Mutating an antibody Fv against an archease domain-containing protein

The binder covered a surface made mostly of β-strands, where charged and polar side chains lay among histidines and small hydrophobic residues. The target was an archease domain-containing protein from an unclassified member of the Planctomycetota, possibly a single domain of it. All structures and binding effects described here came from prediction rather than measurement.

Target sequence: MAKQCCTFEHTADLGLSARADSLAELLEALGEGLAAEICPSEQVRPAQVREAEARSEDGEALAVDFLVEVMNAIQVDRFMVHHISAQAGEWHVRAELHGEPYDADRHAIDREVKAVTYHALRIERVEGRWQGEVILDL

Starting Fv: VH: EVQLVESGGGLVQPGGSLRLSCATSGYTSETYVAHWVRQAPGKGLEWVASIDDFDDETNYNQRFKGRFTISLDKSKRTAYLQMNSLRAEDTAVYYCASGPRSQILYWGQGTLVTVSS VL: DIQMTQSPSSLSASVGDRVTITCRASQSITSYGINYLHWYQQKPGKAPKVLISYGAYLQSGVPSRFSGSGSGTDFTLTISSLQPEDFATYYCQHSYSSPVTFGQGTKVEIK

This is the structural model for those sequences.
Amino acid sequence: MAKQCCTFEHTADLGLSARADSLAELLEALGEGLAAEICPSEQVRPAQVREAEARSEDGEALAVDFLVEVMNAIQVDRFMVHHISAQAGEWHVRAELHGEPYDADRHAIDREVKAVTYHALRIERVEGRWQGEVILDL
Amino acid sequence: EVQLVESGGGLVQPGGSLRLSCATSGYTSETYVAHWVRQAPGKGLEWVASIDDFDDETNYNQRFKGRFTISLDKSKRTAYLQMNSLRAEDTAVYYCASGPRSQILYWGQGTLVTVSS
Amino acid sequence: DIQMTQSPSSLSASVGDRVTITCRASQSITSYGINYLHWYQQKPGKAPKVLISYGAYLQSGVPSRFSGSGSGTDFTLTISSLQPEDFATYYCQHSYSSPVTFGQGTKVEIK
């Protein structure tokens, strides 16, 4: 099954909801969803690679720590992200962030993400498939 | 600056064994994938094996039928290629190479292995 | 295993010529818009070096006369105006899955 992510409204914040066949693909989908909300992926060329890693005590903590790495790559390091390819085990993720440095002529910044929250955070495996929801503070 | 340094090449008789080493320095990332790629005189590049520092996953070119084994000493950031039952056709320059999972970025200068009586 | 076939195996060209090298994968090596195809240059007696990543993206320091294109199974490396320092062998390589494989190489000789 292909990984997928969608967004939903949560008061003044934004939710990401994803499903995938593996933990790695779930984290890819959430990270790509986060990146796309900052800057549409079609504006970003997958020309370069940056690495992101996180190690945590459980799946929820791993998802938050990983998404913070993605957020910081984009908003602190100014590396715009198109696609993410990850490997994951319990509870460690290594990912390639495919993208390029920020270019004011091509990249429209749609929003700033202030935090990845633990509010209503859910990362779970149901009948062999992974699903999760994460709330972003805008 | 990332540097890869191969060592351990030399002259060996058919049926013999040799262990190549590849010391890596200058990486800023926590993990990487190490590869061995060989090139016989006048021929093209032939991938031999890889090992992923993240999960110790190894992959091999089936052509070598278990004669070659890749390993990694994580504390020294050194990859090894153990070559057994060597044949004249194994004569080649052996390159160490590395990069993230989906790309080879860095290459050493190679070490020559000559298999001859 | 994915086989990579380059064409031609060798060519001779003059300084200033446009040179085109093709690489064909035995199955698609494109996923989510990413082309897992890389081009390397190897000069005689030297280690290979990466020229182009992901089908089209020049590595830092690579002259703009080099370009890459293609997707799926068919990829092209182009040198728009051949220079004397471009005498080398060029390889394509996929990283779509394990095992990775190289094309057989294309030797470019300058007349």
């Amino acid at each position: 099954m292909a990984k997928q992510c969608c967004t939903f409204e949560h008061t003044a914040d934004l939710g990401l909801s994803a499903r995938a066949d593996s933990l790695a693909e779930l984290l890819e989908a959430l990270g790509e969803g986060l990146a796309a909300e900052i800057c549409p992926s079609e504006q970003v060329r997958p020309a370069q690679v940056r690495e992101a890693e996180a190690r945590s005590e459980d799946g929820e903590a791993l998802a938050v720590d990983f998404l913070v790495e993605v957020m910081n790559a984009i908003q602190v390091d100014r590396f715009m992200v198109h696609h993410i390819s990850a490997q994951a085990g319990e509870w460690h993720v290594r990912a390639e962030l495919h993208g390029e440095p920020y270019d004011a002529d091509r990249h429209a910044i749609d929003r700033e993400v202030k935090a990845v929250t633990y509010h209503a955070l859910r990362i779970e495996r149901v009948e062999g498939r992974w699903q999760g929801e994460v709330i972003l503070d805008l | 600056e990332v540097q890869l340094v191969e060592s351990g090449g030399g002259l060996v008789q058919p049926g013999g064994s040799l262990r190549l080493s590849c010391a890596t320095s200058g990486y800023t990332s926590e993990t990487y994938v190490a590869h061995w790629v060989r090139q016989a005189p006048g021929k093209g590049l032939e991938w031999v094996a890889s090992i992923d520092d993240f999960d110790d996953e190894t992959n091999y070119n089936q052509r070598f039928k278990g004669r070659f084994t890749i390993s990694l000493d994580k504390s020294k950031r050194t990859a090894y290629l153990q070559m057994n039952s060597l044949r004249a056709e194994d004569t080649a320059v052996y390159y160490c190479a590395s990069g993230p999972r989906s790309q080879i970025l860095y290459w050493g200068q190679g070490t020559l292995v000559t298999v001859s009586s | 295993d994915i086989q990579m076939t380059q064409s031609p195996s060798s060519l001779s060209a003059s300084v200033g010529d446009r040179v085109t090298i093709t690489c064909r994968a035995s199955q698609s090596i494109t996923s989510y818009g990413i082309n897992y195809l890389h081009w390397y240059q190897q000069k005689p007696g030297k280690a290979p070096k990466v020229l182009i990543s992901y089908g089209a993206y020049l590595q830092s320091g690579v002259p703009s006369r080099f370009s890459g294109s293609g997707s799926g199974t068919d990829f092209t490396l182009t040198i728009s105006s051949l220079q004397p320092e471009d005498f080398a062998t060029y390889y394509c390589q996929h990283s779509y899955s394990s095992p990775v494989t190289f094309g057989q190489g294309t030797k470019v000789e300058i007349k």

Binder residues are marked HC (heavy chain) or LC (light chain) and numbered sequentially along each chain, not by an antibody scheme; unmarked residues belong to the target. Initially, HC CDR-H1 and CDR-H2 met the region around Q87 and R94, CDR-H3 reached E96, and the LC loops lay near P46, V49, H83 and H98.

In the first round, the LC Y57→F mutation compromised predicted affinity. The CDR-L2 tyrosine had packed against R45, P46 and A47, whereas phenylalanine met R45, P46 and H82 in a different pose. The hydroxyl may have helped to position the ring on this partly polar patch, although it had made no identified hydrogen bond.

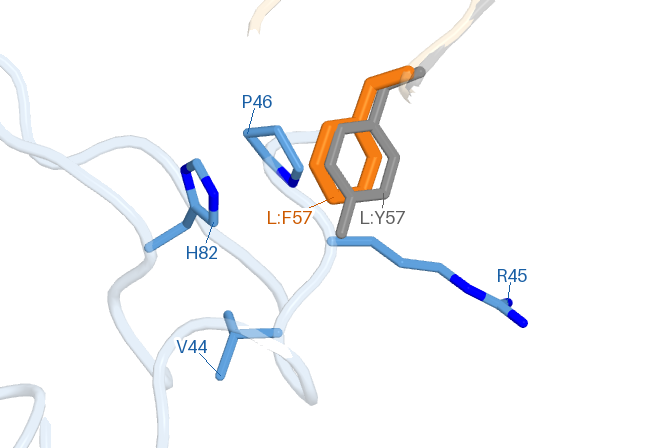
LC Y57→F near R45, P46 and H82, with the old side chain in gray, the new one in orange and target residues in blue. Throughout, dashed lines are the polar contacts of just the one model drawn; the text goes by what most predictions agree on, which may be fewer bonds.

The binder carrying HC F54→H/HC D55→N/LC I34→M fell far short of the starting design in predicted binding and could not be placed reliably on the target. HC F54 had rested on Q87, H92, V93 and R94, HC D55 had grazed Q87, and LC I34 had packed against P46 and H83. Two hydrophobic contacts changed together, so neither could be singled out.

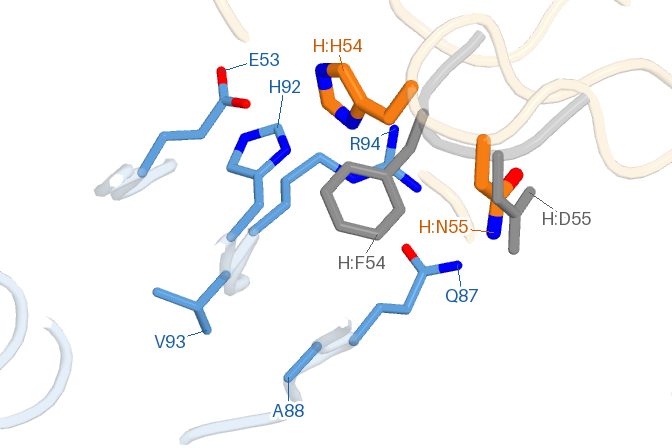
HC F54→H and HC D55→N near Q87, H92, V93 and R94.

In the computational screen, HC S102→F/LC I34→F/LC Y36→L weakened binding greatly, leaving no dependable pose. HC S102 had hydrogen-bonded to E96 through both backbone and side chain, and phenylalanine lacks the hydroxyl for the latter bond. The added bulk at LC 34, or replacement of LC Y36 at the fringe of H83, could also have contributed.

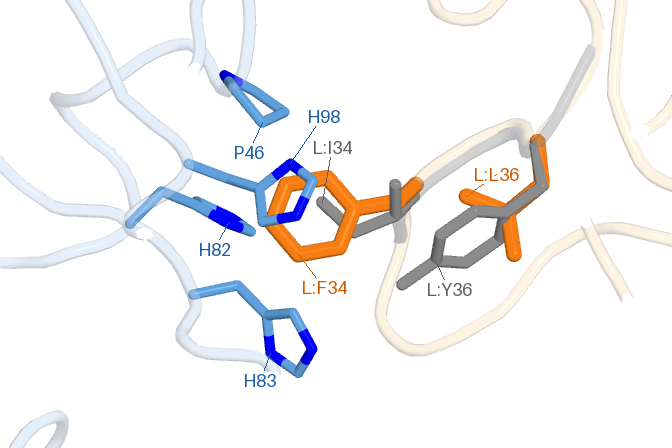
LC I34→F and LC Y36→L near P46, H83 and H98.

The HC R101→L variant was set against the best design so far, and its modelled binding was far inferior. This CDR-H3 arginine had packed on Q87 and formed a backbone hydrogen bond to E96. Leucine could in principle keep that bond, but no convincing pose emerged, suggesting that the long, charged side chain helped to seat the loop in this design.

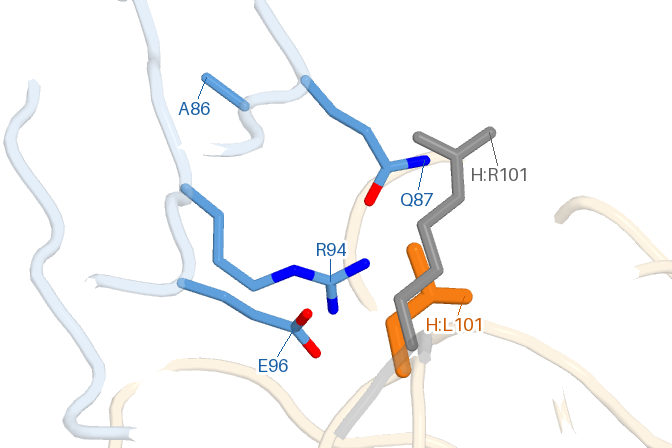
HC R101→L near Q87, R94 and E96.

Predicted affinity following LC Y57→I turned out much lower. The packing against R45, P46 and A47 gave way to an uncertain placement of the whole binder. Since phenylalanine had cost less, a flat aromatic ring probably suited this patch better than a branched aliphatic group.

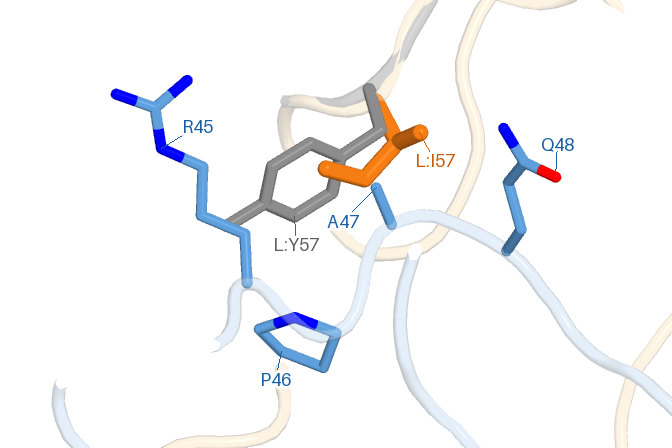
LC Y57→I near R45, P46, A47 and Q48.

The HC F54→Q mutation severely compromised computed affinity, and no trustworthy pose remained. Made alone, it isolated the role of this CDR-H2 residue. A flexible amide presumably could not replace the broad nonpolar face that phenylalanine had laid across Q87, H92, V93 and R94.

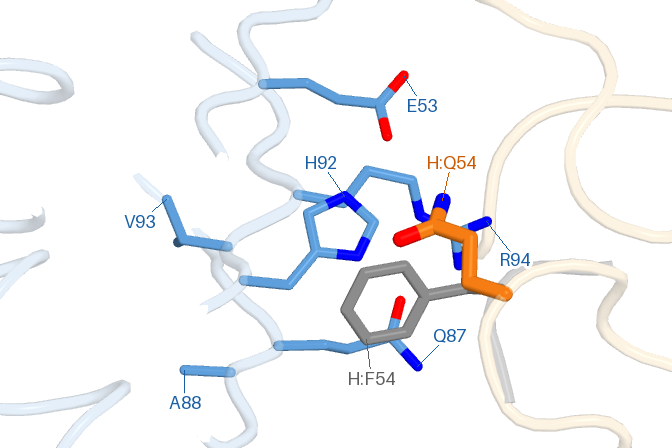
HC F54→Q near Q87, H92, V93 and R94.

With HC L105→K, the binder far outperformed the starting design in predicted binding and became the best design so far. Neither residue at this CDR-H3 position touched the target steadily, and the hydrogen bond from HC D52 to Q87 was lost, so direct contacts did not explain the gain. An indirect effect on loop shape or charge was possible. In the new model, HC P100 lay against V49 and E51, HC F54 also reached A88, and LC I34 also reached H98.

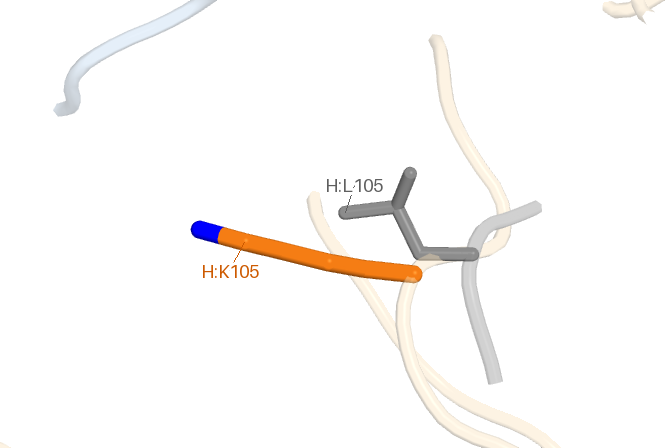
HC L105→K, with no target residue close enough to be drawn.

On this new background, HC F54→Y/HC P100→K/LC I34→Y was predicted to weaken binding sharply, with no reliable pose. All three original residues had supplied nonpolar packing, and each replacement brought a hydroxyl or a charge. Lysine might have paired with E51, but any such benefit was not evident, and the individual costs could not be separated.

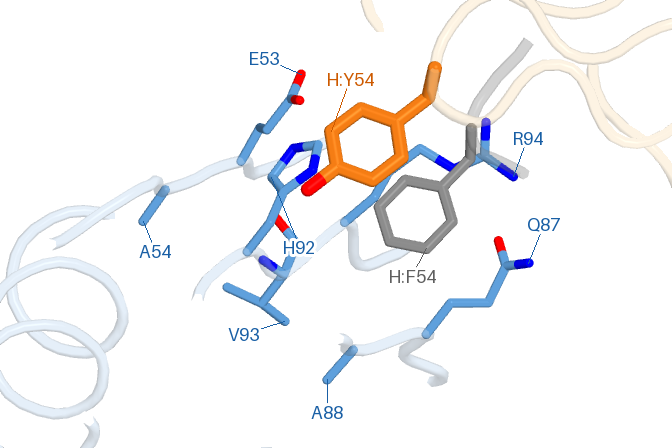
HC F54→Y near Q87, A88, H92, V93 and R94.

When HC R101→L/LC Y32→G/LC S95→N was compared with the best design so far, its predicted binding was about the same, and it was not carried forward. HC L101 packed on R94 and E96, replacing the arginine's Q87 contact and backbone bond to E96. Glycine at LC 32 gave up most of the packing on H83, while LC 95 had no steady contact before or after. New hydrogen bonds from LC Y54 to E96 and from LC Y57 to H98 may have compensated. The cost of HC R101→L evidently depended on context, which now included HC K105 and both LC mutations.

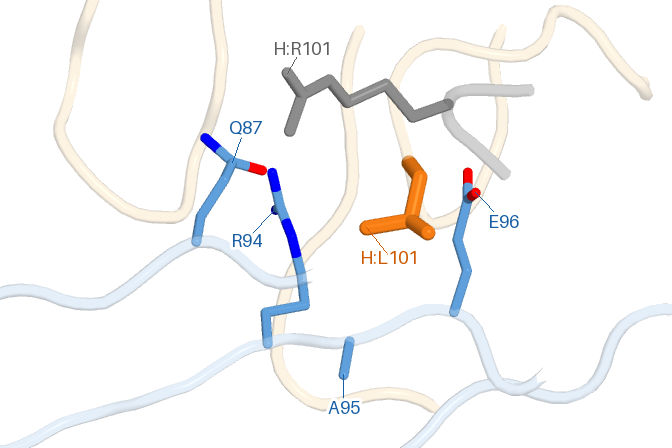
HC R101→L near Q87, R94, A95 and E96.

Computed affinity after HC D52→N/LC Y54→E/LC Y57→E was far lower, and the binder had no well-defined position. Asparagine removed the charge behind the salt bridge from HC D52 to R94. The glutamates replaced rings that had packed on V49 and H98 (LC Y54) and on R45 and A47 (LC Y57). Any of these losses could have mattered.

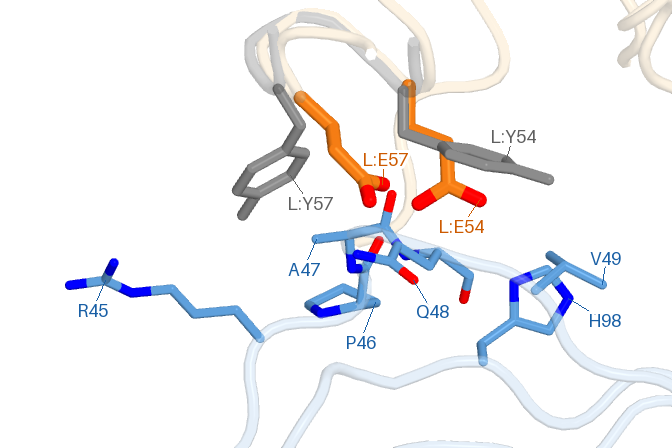
LC Y54→E and LC Y57→E near R45, A47, V49 and H98.

The HC F54→T mutation cut predicted affinity heavily, again without a credible pose. Threonine was probably too short and polar to span the patch formed by Q87, A88 and H92 to R94, in keeping with the glutamine result.

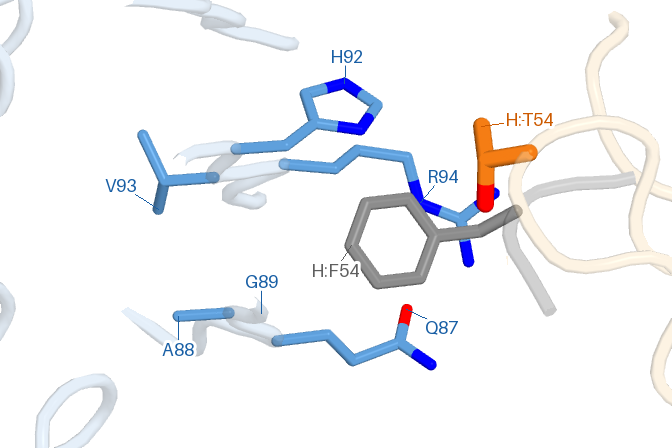
HC F54→T near Q87, A88, H92, V93 and R94.

The design bearing HC S29→G/HC T31→I/HC D55→F underperformed the best design so far by a wide margin in modelled binding. HC 29 lost its marginal contact with E53, and HC 31 lost its hydrogen bond to R94. The new HC F55 packed on Q87, H92 and R94, but the pose shifted and HC F54 came off Q87. The neighbouring rings may have competed for one patch, though the lost hydrogen bond was also a plausible cause.

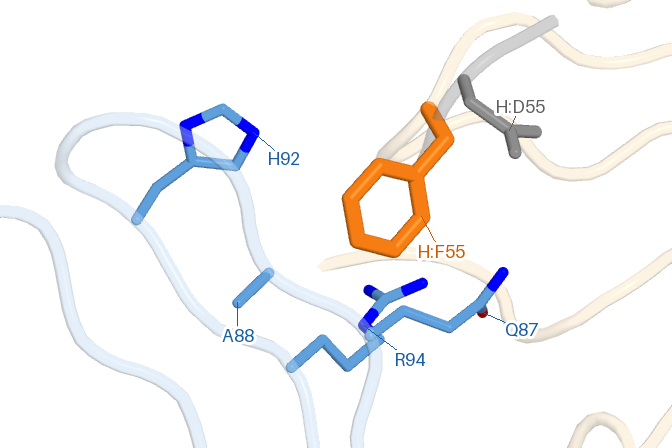
HC D55→F near Q87, A88, H92 and R94.

The screen predicted that HC D53→W would greatly weaken binding, and it gave no secure pose. The aspartate had only brushed R94, yet tryptophan both removed a negative charge near that arginine and added considerable bulk. Either change might have unsettled CDR-H2.

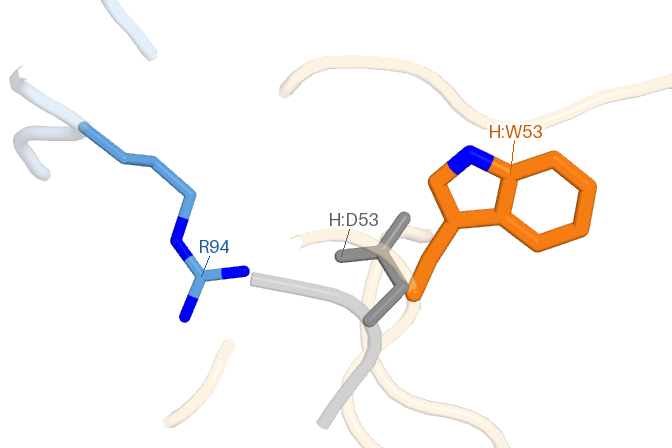
HC D53→W near R94.

Set against the best design so far, the HC F54→S variant was much poorer in predicted binding. The binder adopted a different pose, in which serine touched only Q87 and none of the packing on A88, H92, V93 or R94 survived at this position. This again pointed to a need for a large hydrophobic side chain.

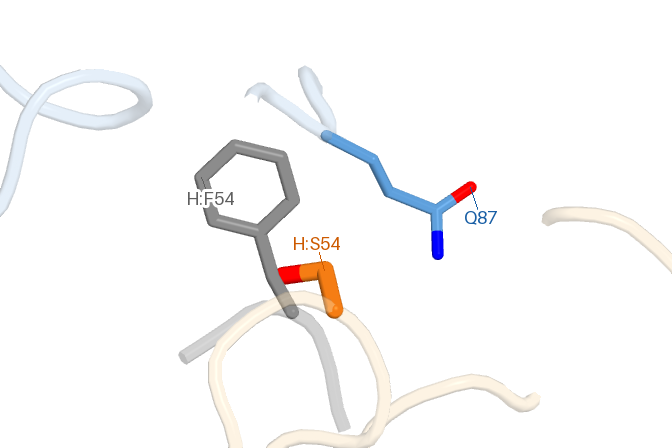
HC F54→S near Q87.

Predicted affinity following HC S29→L/HC P100→M/LC Q59→E turned out higher, and all three mutations were kept. HC L29 only skirted E53, as serine had, HC M100 packed on the same V49 and E51 as proline, and LC 59 remained without steady contact. HC D52 regained its hydrogen bond to Q87, while LC Y57 left A47. The flexible methionine may have fitted V49 more closely, but no single mutation could be credited.

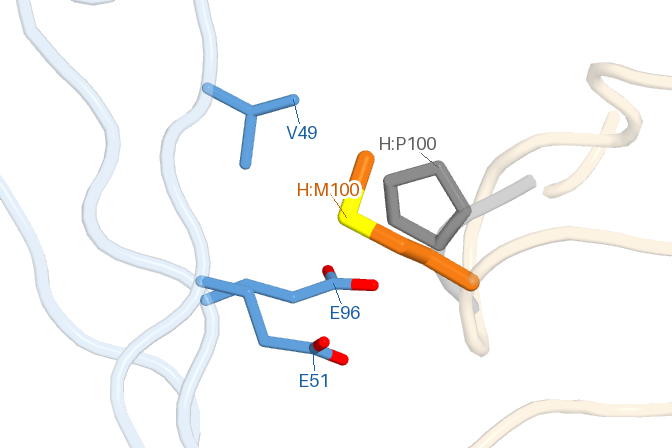
HC P100→M near V49, E51 and E96.

This variant was the best design overall. It differed from the start by HC S29→L/HC P100→M/HC L105→K/LC Q59→E and was predicted to bind far better, with a confidently modelled interface.

Final Fv: VH: EVQLVESGGGLVQPGGSLRLSCATSGYTLETYVAHWVRQAPGKGLEWVASIDDFDDETNYNQRFKGRFTISLDKSKRTAYLQMNSLRAEDTAVYYCASGMRSQIKYWGQGTLVTVSS VL: DIQMTQSPSSLSASVGDRVTITCRASQSITSYGINYLHWYQQKPGKAPKVLISYGAYLESGVPSRFSGSGSGTDFTLTISSLQPEDFATYYCQHSYSSPVTFGQGTKVEIK

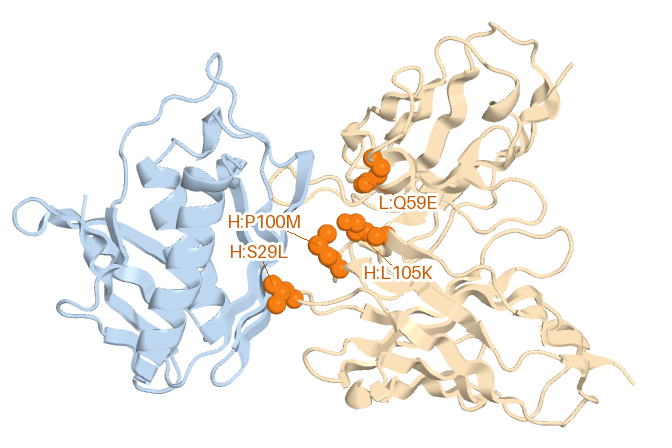
The whole final complex, with the target in pale blue, the binder in pale orange and the side chains that differ from the start as orange spheres.

The predictions favored a phenylalanine at HC 54, covering Q87, A88, H92, V93 and R94, with polar partners for R94 around it: salt bridges from HC D52 and HC D53, and a hydrogen bond from HC T31. In CDR-H3, the preferred design had methionine at HC 100 against V49 and E51, and a small hydroxyl side chain at HC 102 bonding to E96. HC R101 engaged S85, Q87 and E96, although leucine was tolerated in one combination. Lysine at HC 105 gave the largest predicted gain despite making no steady contact.

On the LC side, the models favored tyrosine at LC 57, finally resting on Q48. They also retained LC Y54 against V49 and H98, LC I34 against P46, H83 and H98, and LC Y32 against H83, though none of these three was tested alone. The clearest changes to avoid were smaller polar residues at HC 54, tryptophan at HC 53, and loss of the hydroxyl or ring at LC 57.